The most distinctive residue at this site is a cysteine, the one that sortases use to cut and join proteins at the bacterial surface. The target here is a class F sortase from Streptomyces, and the binder is an 84-residue minibinder.

Target sequence: MNHRRLAAAAFAATAAGGVLMAAGWSGHGTPHTPPDAGVIPAASAPPAAGSSRQSPPVSVRGPHGFHAPVTPVAATADGGLGLPDGGDRGGWWALGAAAGSAEGTVLIAGHVDTAAGLGAFAALHHLAPGERIEVIGADRHTYRYTITARRTYRRDALPADLFLPRGAHRIALVTCAGAYDEDNRLYSHNLVLYGTPTPEPMTPGAAELRNLTGFPVSSRVTG

Starting binder sequence: MLSKVDFLSETFAYYDEKFEKSPKYKEEFEKLKKEFEKLKKEYLEGKKNGDGNLKEIEKKLEEIKYKLNEIVYKDKFPPSFIIN

Structure prediction before any mutation:
Amino acid sequence: MNHRRLAAAAFAATAAGGVLMAAGWSGHGTPHTPPDAGVIPAASAPPAAGSSRQSPPVSVRGPHGFHAPVTPVAATADGGLGLPDGGDRGGWWALGAAAGSAEGTVLIAGHVDTAAGLGAFAALHHLAPGERIEVIGADRHTYRYTITARRTYRRDALPADLFLPRGAHRIALVTCAGAYDEDNRLYSHNLVLYGTPTPEPMTPGAAELRNLTGFPVSSRVTG
Amino acid sequence: MLSKVDFLSETFAYYDEKFEKSPKYKEEFEKLKKEFEKLKKEYLEGKKNGDGNLKEIEKKLEEIKYKLNEIVYKDKFPPSFIIN
Repeated sequence: MNHRRLAAAAFAATAAGGVLMAAGWSGHGTPHTPPDAGVIPAASAPPAAGSSRQSPPVSVRGPHGFHAPVTPVAATADGGLGLPDGGDRGGWWALGAAAGSAEGTVLIAGHVDTAAGLGAFAALHHLAPGERIEVIGADRHTYRYTITARRTYRRDALPADLFLPRGAHRIALVTCAGAYDEDNRLYSHNLVLYGTPTPEPMTPGAAELRNLTGFPVSSRVTG
Repeated sequence: MLSKVDFLSETFAYYDEKFEKSPKYKEEFEKLKKEFEKLKKEYLEGKKNGDGNLKEIEKKLEEIKYKLNEIVYKDKFPPSFIIN
């Protein structure tokens, strides 16, 4: 290594072998995934009453530099969830719930990496329960969630209820994790971050209008 | 970003082959597909003319999306992994 003066030090920093095969990077270390944490939102909780605002997501953001534009995605012939081309964006399971829906999981997934380097969803490996996620809808509204759980699942054990359009509304953020299988070009696991809607406090002056939207209203701005 | 009509067109085309082999929900799928094709025609004509009730049609397209997901889930076709 030292004798060649090549950027081999950057490759030596890749102690976790799974990232070596996916990376066209300059040898940044692999994302380290902390253990499972927190409580998965109960699927049987009743939907929030009175909420009518919902929208397809068009972007998602959070702490630790997490941000991505979002486009709709569907299943592939292999029974997987296809992702958009490019490591900088996420895919929304468009047969599932929209942001702010009364029911179901809004599921957004993205690349942990591509041949060009780390994807935007590599940042999910740094998120933990208690941290906040914002989803921007096509309606230009911000839908806020609080992470309540982190889980790592084997690739073949991703819970099917993540794709269900029913049940208490929650968010699921998904990316690949674990070892990279060079022969099949697949990661061994999926990382899932679960979250629930972040309640907005209601101000006394807005209570009448808030019953129609379920969010703080800008009706004090009469334009 | 794909329009709702474009997304559903691709999604129905994708599931068409899968439901040919699934007699339990094939009739329900085909009924839903016919409903979608009718709404798609109405949407495209309303969009072309700059007239029509596009917002109401989009609401009905959302209902089709929900029903399709229920069938996909019941027939055990939901995704089971993420492709990186």

The cysteine is C176 of the target. Around it lie H111, V112 and D113, greasy residues such as L81, L83, A109 and V174, and a loop bearing D78, G79 and G80. Further out are W93, A94 and L95, then a patch made of A160, F163, L164, P165 and R166. So the surface is largely hydrophobic, with a few charges and a good deal of exposed backbone.

Everything below, poses and changes in binding alike, was predicted by computation; none of it was measured. The starting design had no reliably modelled pose, so its contacts can't be described. Each trial was built on the best design so far and compared with it.

Trial 1: V72P and P79A

Both mutations were in the binder: V72 sat in helix 3, and P79 in the loop near the end of the chain. Neither had a contact that could be trusted, because the starting pose was itself uncertain.

The pair was predicted to be deleterious, so the starting design stayed the best. The new pose was no clearer, and contacts can't explain the result. One possible reason is that proline tends to disrupt a helix, which would count against P72, but the two mutations were never separated.

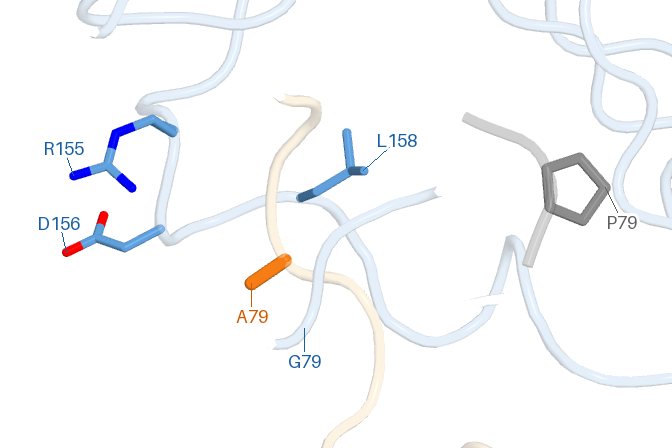
Close-up of P79A, with the old binder laid onto the new pose: old side chain gray, new one orange, and target residues G79, R155, D156 and L158 blue. Throughout, dashed lines are the polar contacts of just the one model drawn; some don't hold up in repeat predictions, and the text doesn't count them.

Trial 2: Y66F and F81G

Y66 was in the binder's helix 3 and F81 in its end loop. Again, no dependable contacts were known for either old residue.

Together they were predicted to be beneficial, and both were carried forward. F66 now packed against the target's P165 and R166, while G81 formed a backbone-to-backbone hydrogen bond with the target's L81. Glycine has no side chain to get in the way of such close backbone pairing, which may have helped. The trial doesn't show how the gain was shared.

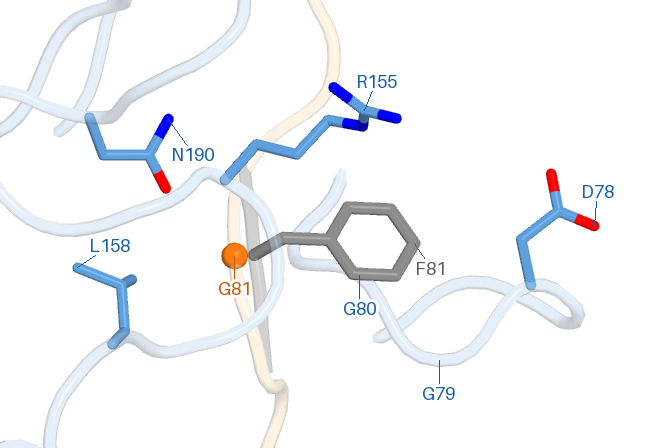
Close-up of F81G with target residues D78, G79, G80, R155, L158 and N190.

Trial 3: F7Y

F7, in the binder's helix 1, packed against the target's A94. Tyrosine keeps the aromatic ring and adds a hydroxyl.

This one was predicted to be neutral, and the best design so far kept F7. Y7 rested on A94 just as F7 had. The likely reading is that the ring does the work here and the hydroxyl adds nothing noticeable.

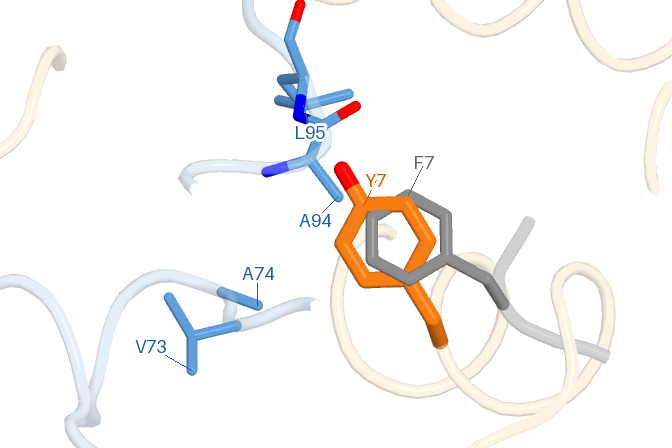
Close-up of F7Y with target residues V73, A74, A94 and L95.

Trial 4: Y15R and N84P

Y15, in helix 1 of the binder, packed against the target's L95. N84, the binder's last residue, was much busier. Its backbone hydrogen-bonded to H111, its side chain hydrogen-bonded to D113 and to the backbone of V112 and D113, and it packed against H111, C176 and Y187.

The prediction was strongly deleterious, and neither mutation was kept. No reliable contacts remained at either position. Proline has no polar side chain to replace asparagine's hydrogen bonds, a probable part of the loss, though this pair alone can't say how large a part.

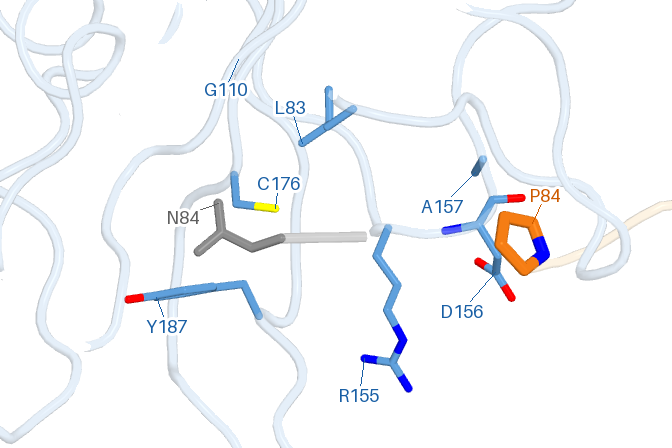
Close-up of N84P, with the variant laid onto the earlier design's pose, and target residues L83, G110, R155, D156, A157, C176 and Y187.

Trial 5: Y15R

Here the helix 1 mutation was tested alone, with N84 intact. The old residue was the same Y15, packed against the target's L95.

Y15R by itself was predicted to be deleterious, though not as severely as the pair in trial 4, and the best design so far was unchanged. R15 had no dependable contact. A charged side chain is probably a poor partner for a greasy leucine. The smaller drop also suggests that N84P carried a cost of its own.

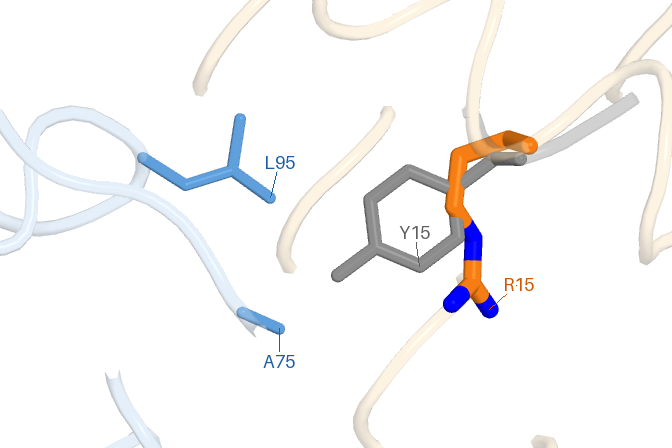
Close-up of Y15R, with the variant laid onto the earlier design's pose, and target residues A75 and L95.

Trial 6: F66Y and E70V

Both binder residues were in helix 3, facing the same corner of the target. F66 packed against P165 and R166; E70 packed against P165 and made a salt bridge with R166.

The model called the combination deleterious, and it was dropped. Neither Y66 nor V70 had a contact to rely on. F66Y put back the hydroxyl that trial 2 had removed, and that polar group may suit the packing at P165 less well. The change at E70 could equally have contributed.

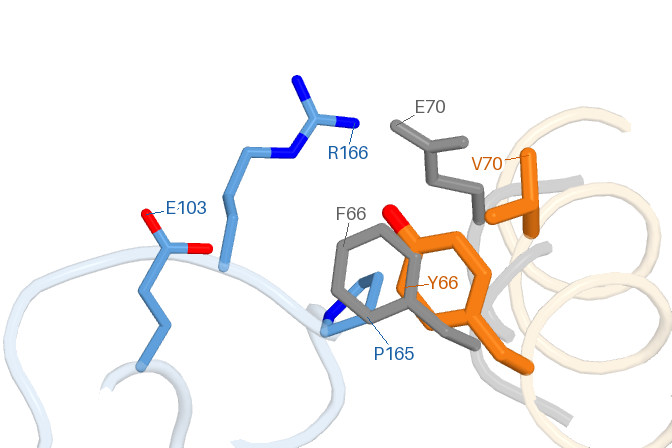
Close-up of F66Y and E70V with target residues E103, P165 and R166.

Trial 7: K65R and F66Y

K65, next to F66 in the binder's helix 3, used its side chain to hydrogen-bond to the backbone of the target's A94 and G96, and it packed against A94 and L95. F66 still packed against P165 and R166.

Deleterious was the prediction again, and the best design so far stood. The contacts of both new residues were uncertain. Arginine keeps lysine's positive charge, so lost charge is not the explanation. F66Y has now appeared in two losing pairs, which hints that the hydroxyl is unwelcome, but it was never tested alone.

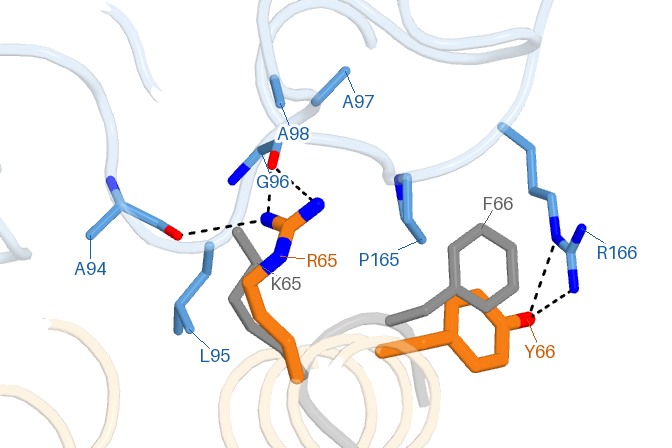
Close-up of K65R and F66Y with target residues A94, L95, G96, A97, A98, P165 and R166.

Trial 8: G81H

G81, in the binder's end loop, held a backbone-to-backbone hydrogen bond with the target's L81. Histidine was the only mutation in this trial.

It was predicted to be deleterious, and G81 stayed. The hydrogen bond could no longer be placed with any certainty. The likely cause is size: histidine brings a bulky ring to a spot where glycine had none.

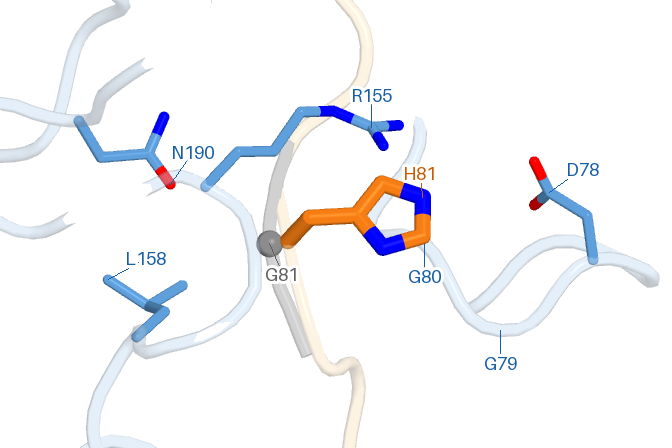
Close-up of G81H with target residues D78, G79, G80, R155, L158 and N190.

Trial 9: Y73L and S80F

Y73, in helix 3 of the binder, packed against the target's A160 and L164. S80, in the end loop, made backbone-to-backbone hydrogen bonds with G79, A157 and L158. Its side chain also hydrogen-bonded to the backbone of G79, and it packed against D156.

The two together were predicted to be deleterious, so neither was carried forward. Neither L73 nor F80 gave a trustworthy set of contacts. Phenylalanine is far larger than serine and has no hydroxyl to bond with G79, a plausible source of trouble, but the share due to Y73L is unknown.

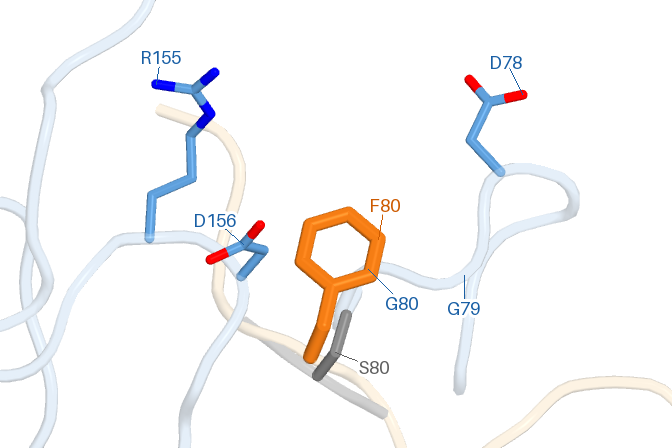
Close-up of S80F with target residues D78, G79, G80, R155 and D156.

Trial 10: P78H

P78 opened the binder's end loop and packed against the target's F163. It was changed alone.

P78H was predicted to be strongly beneficial, and it joined the best design so far. H78 packed against A160 as well as F163. Elsewhere, V72 gained a contact with L95, while T11 lost its contact with L95 and K65 its packing on A94. An aromatic ring is a natural partner for F163, which probably helped, though such modest contact changes don't fully account for so large a gain.

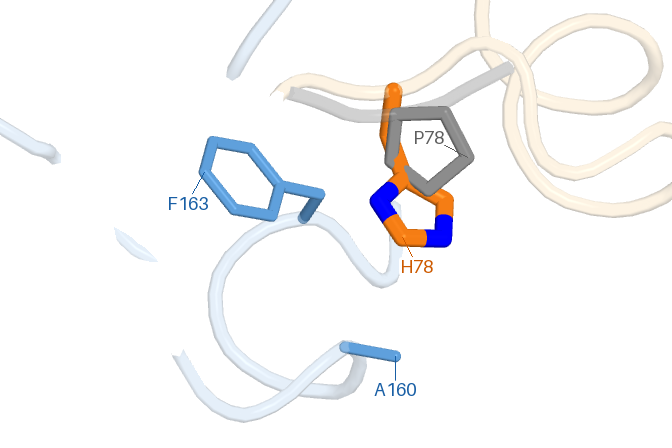
Close-up of P78H with target residues A160 and F163.

Trial 11: F66N and E70R

These were the same two helix 3 positions as in trial 6. The binder's F66 packed against the target's P165 and R166, and E70 packed against P165 and paired with R166 in a salt bridge.

The outcome was predicted to be deleterious, and both mutations were left behind. Neither N66 nor R70 held a lasting contact with the target. N69 also lost its packing on P165, although T11 regained L95. R70 would place a positive charge near the target's own positive R166, so repulsion is a reasonable suspicion; F66N may have hurt too.

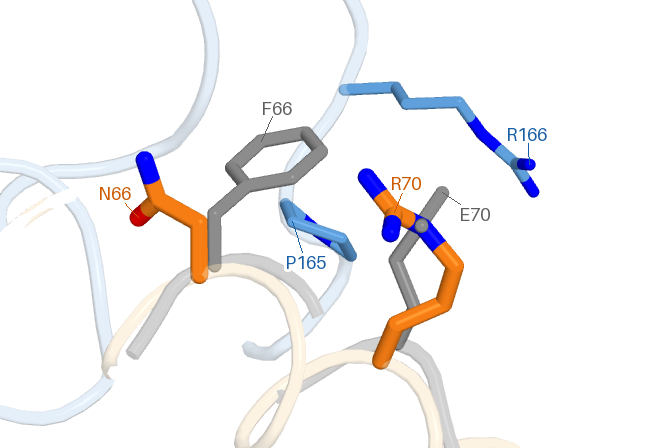
Close-up of E70R and F66N with target residues P165 and R166.

Trial 12: Y15W and Y73R

The binder's Y15 packed against the target's L95. Y73 now packed against four target residues: A160, F163, L164 and P165.

This pair was predicted to be strongly deleterious, and the best design so far didn't change. Neither W15 nor R73 had contacts that could be trusted. Arginine is charged, and the surface under Y73 is mostly greasy, so that swap is a likely contributor. Y15W was not tested separately.

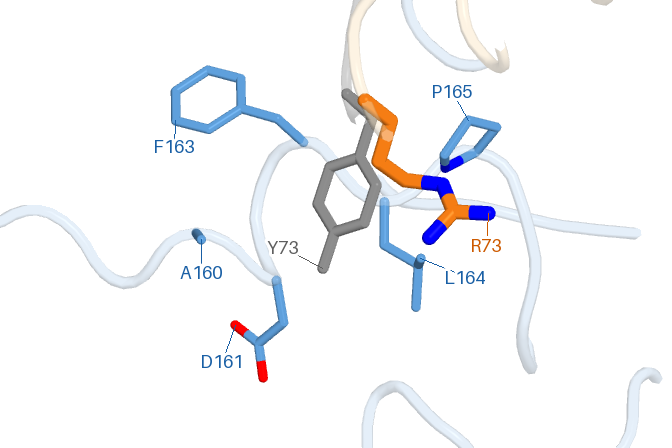
Close-up of Y73R, with the variant laid onto the earlier design's pose, and target residues A160, D161, F163, L164 and P165.

Trial 13: N69I and I82V

N69, in helix 3 of the binder, hydrogen-bonded through its side chain to the backbone of the target's L95 and packed against L95 and P165. I82, in the end loop, packed against L81, L83, A109, V174, T175 and C176, and its backbone hydrogen-bonded to N190.

Strongly deleterious, said the prediction, and both old residues stayed. No contact at either position remained dependable. Isoleucine has no polar group to hold the hydrogen bond to L95, which may explain part of the drop. Valine is only slightly smaller than isoleucine, and its effect can't be separated.

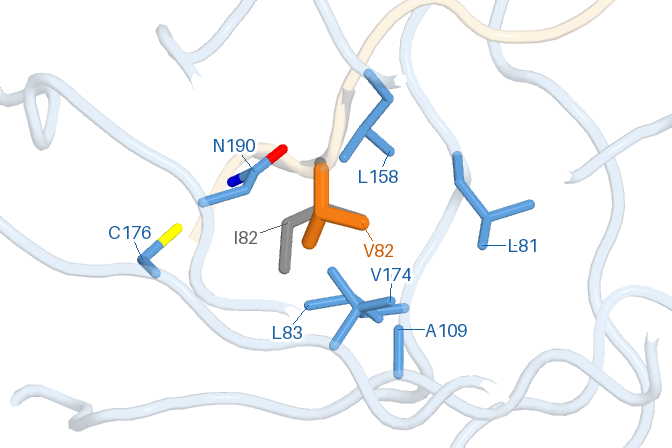
Close-up of I82V with target residues L81, L83, A109, L158, V174, C176 and N190.

Trial 14: Y15A and Y73W

Once more the binder's Y15 packed against the target's L95, and Y73 against A160, F163, L164 and P165.

The pair was predicted to be strongly deleterious and was not kept. W73 held all four of the old contacts and added a side-chain hydrogen bond to the backbone of A160. A15 made no lasting contact. F7 shifted from L95 to P72, and I83 lost L186. Since the contacts at position 73 survived, the loss of the aromatic ring at position 15 is the likelier cause, but that remains an inference.

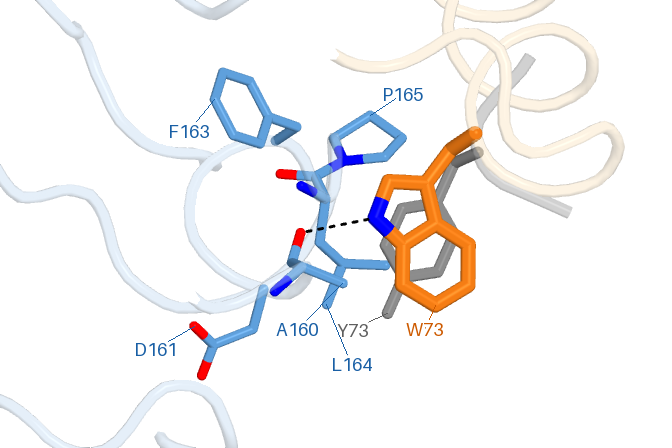
Close-up of Y73W with target residues A160, D161, F163, L164 and P165.

Trial 15: E70M and I83K

E70, in the binder's helix 3, packed against the target's P165 and formed a salt bridge with R166. I83, in the end loop, packed against L186.

Together they were predicted to be beneficial, and both were carried forward. M70 kept the packing on P165 but gave up the salt bridge. K83 kept L186 and gained a salt bridge with D78, while T11 again touched L95. The new pairing of opposite charges at D78 may have outweighed the one lost at R166, though the two mutations weren't tested apart.

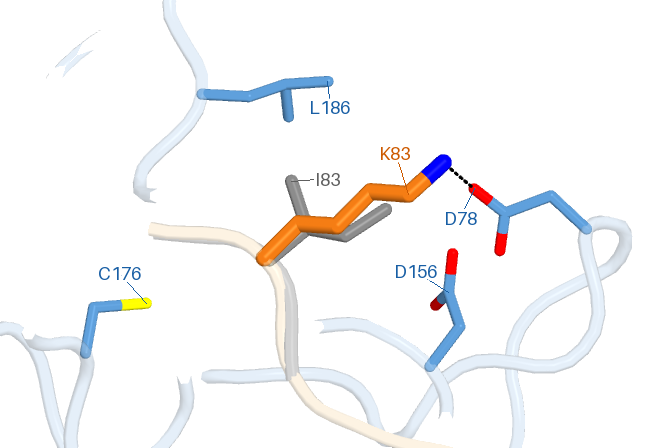
Close-up of I83K with target residues D78, D156, C176 and L186.

The best design overall

The design from trial 15 finished as the best. It carries Y66F, E70M, P78H, F81G and I83K, and it was predicted to bind far better than the start, with a confidently modelled interface.

Final binder sequence: MLSKVDFLSETFAYYDEKFEKSPKYKEEFEKLKKEFEKLKKEYLEGKKNGDGNLKEIEKKLEEIKFKLNMIVYKDKFHPSGIKN

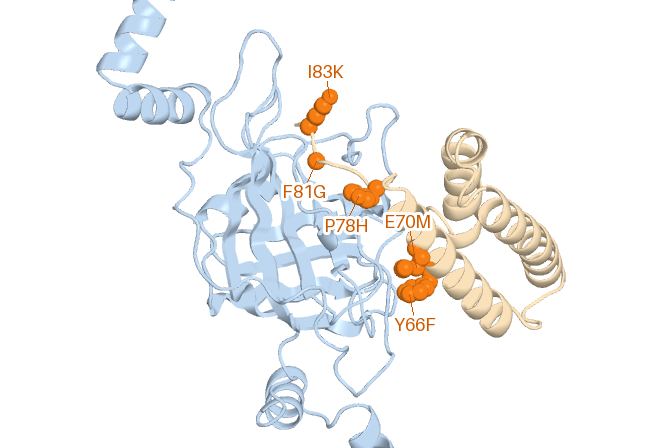
The whole final complex, with the target pale blue, the binder pale orange, and the side chains that differ from the start shown as orange spheres.

What this target wants from a binder

The predictions favor a binder whose end loop runs past the target's catalytic cysteine while two helices cover the greasy surface beside it. In that loop, position 81 favors glycine, since histidine alone was predicted to hurt. Position 78 favors histidine over proline, next to A160 and F163. I82 fills the greasy area around C176, and N84 supplies hydrogen bonds near H111 and D113; proline there looks costly. S80 seems best left small. A lysine at 83 can pair with D78, though its benefit was seen only alongside E70M.

On helix 3, position 73 favors an aromatic residue over arginine, and probably over leucine. Position 66 seems to prefer phenylalanine, and N69 is worth keeping for its hydrogen bond to L95. Position 70 tolerates methionine against P165, while a positive charge facing R166 looks risky.

On helix 1, F7 and Y7 were predicted to be equivalent. Every change at Y15 coincided with a loss, and arginine did so on its own, yet Y15 is not among the contacts of the final pose, so its role is unsettled.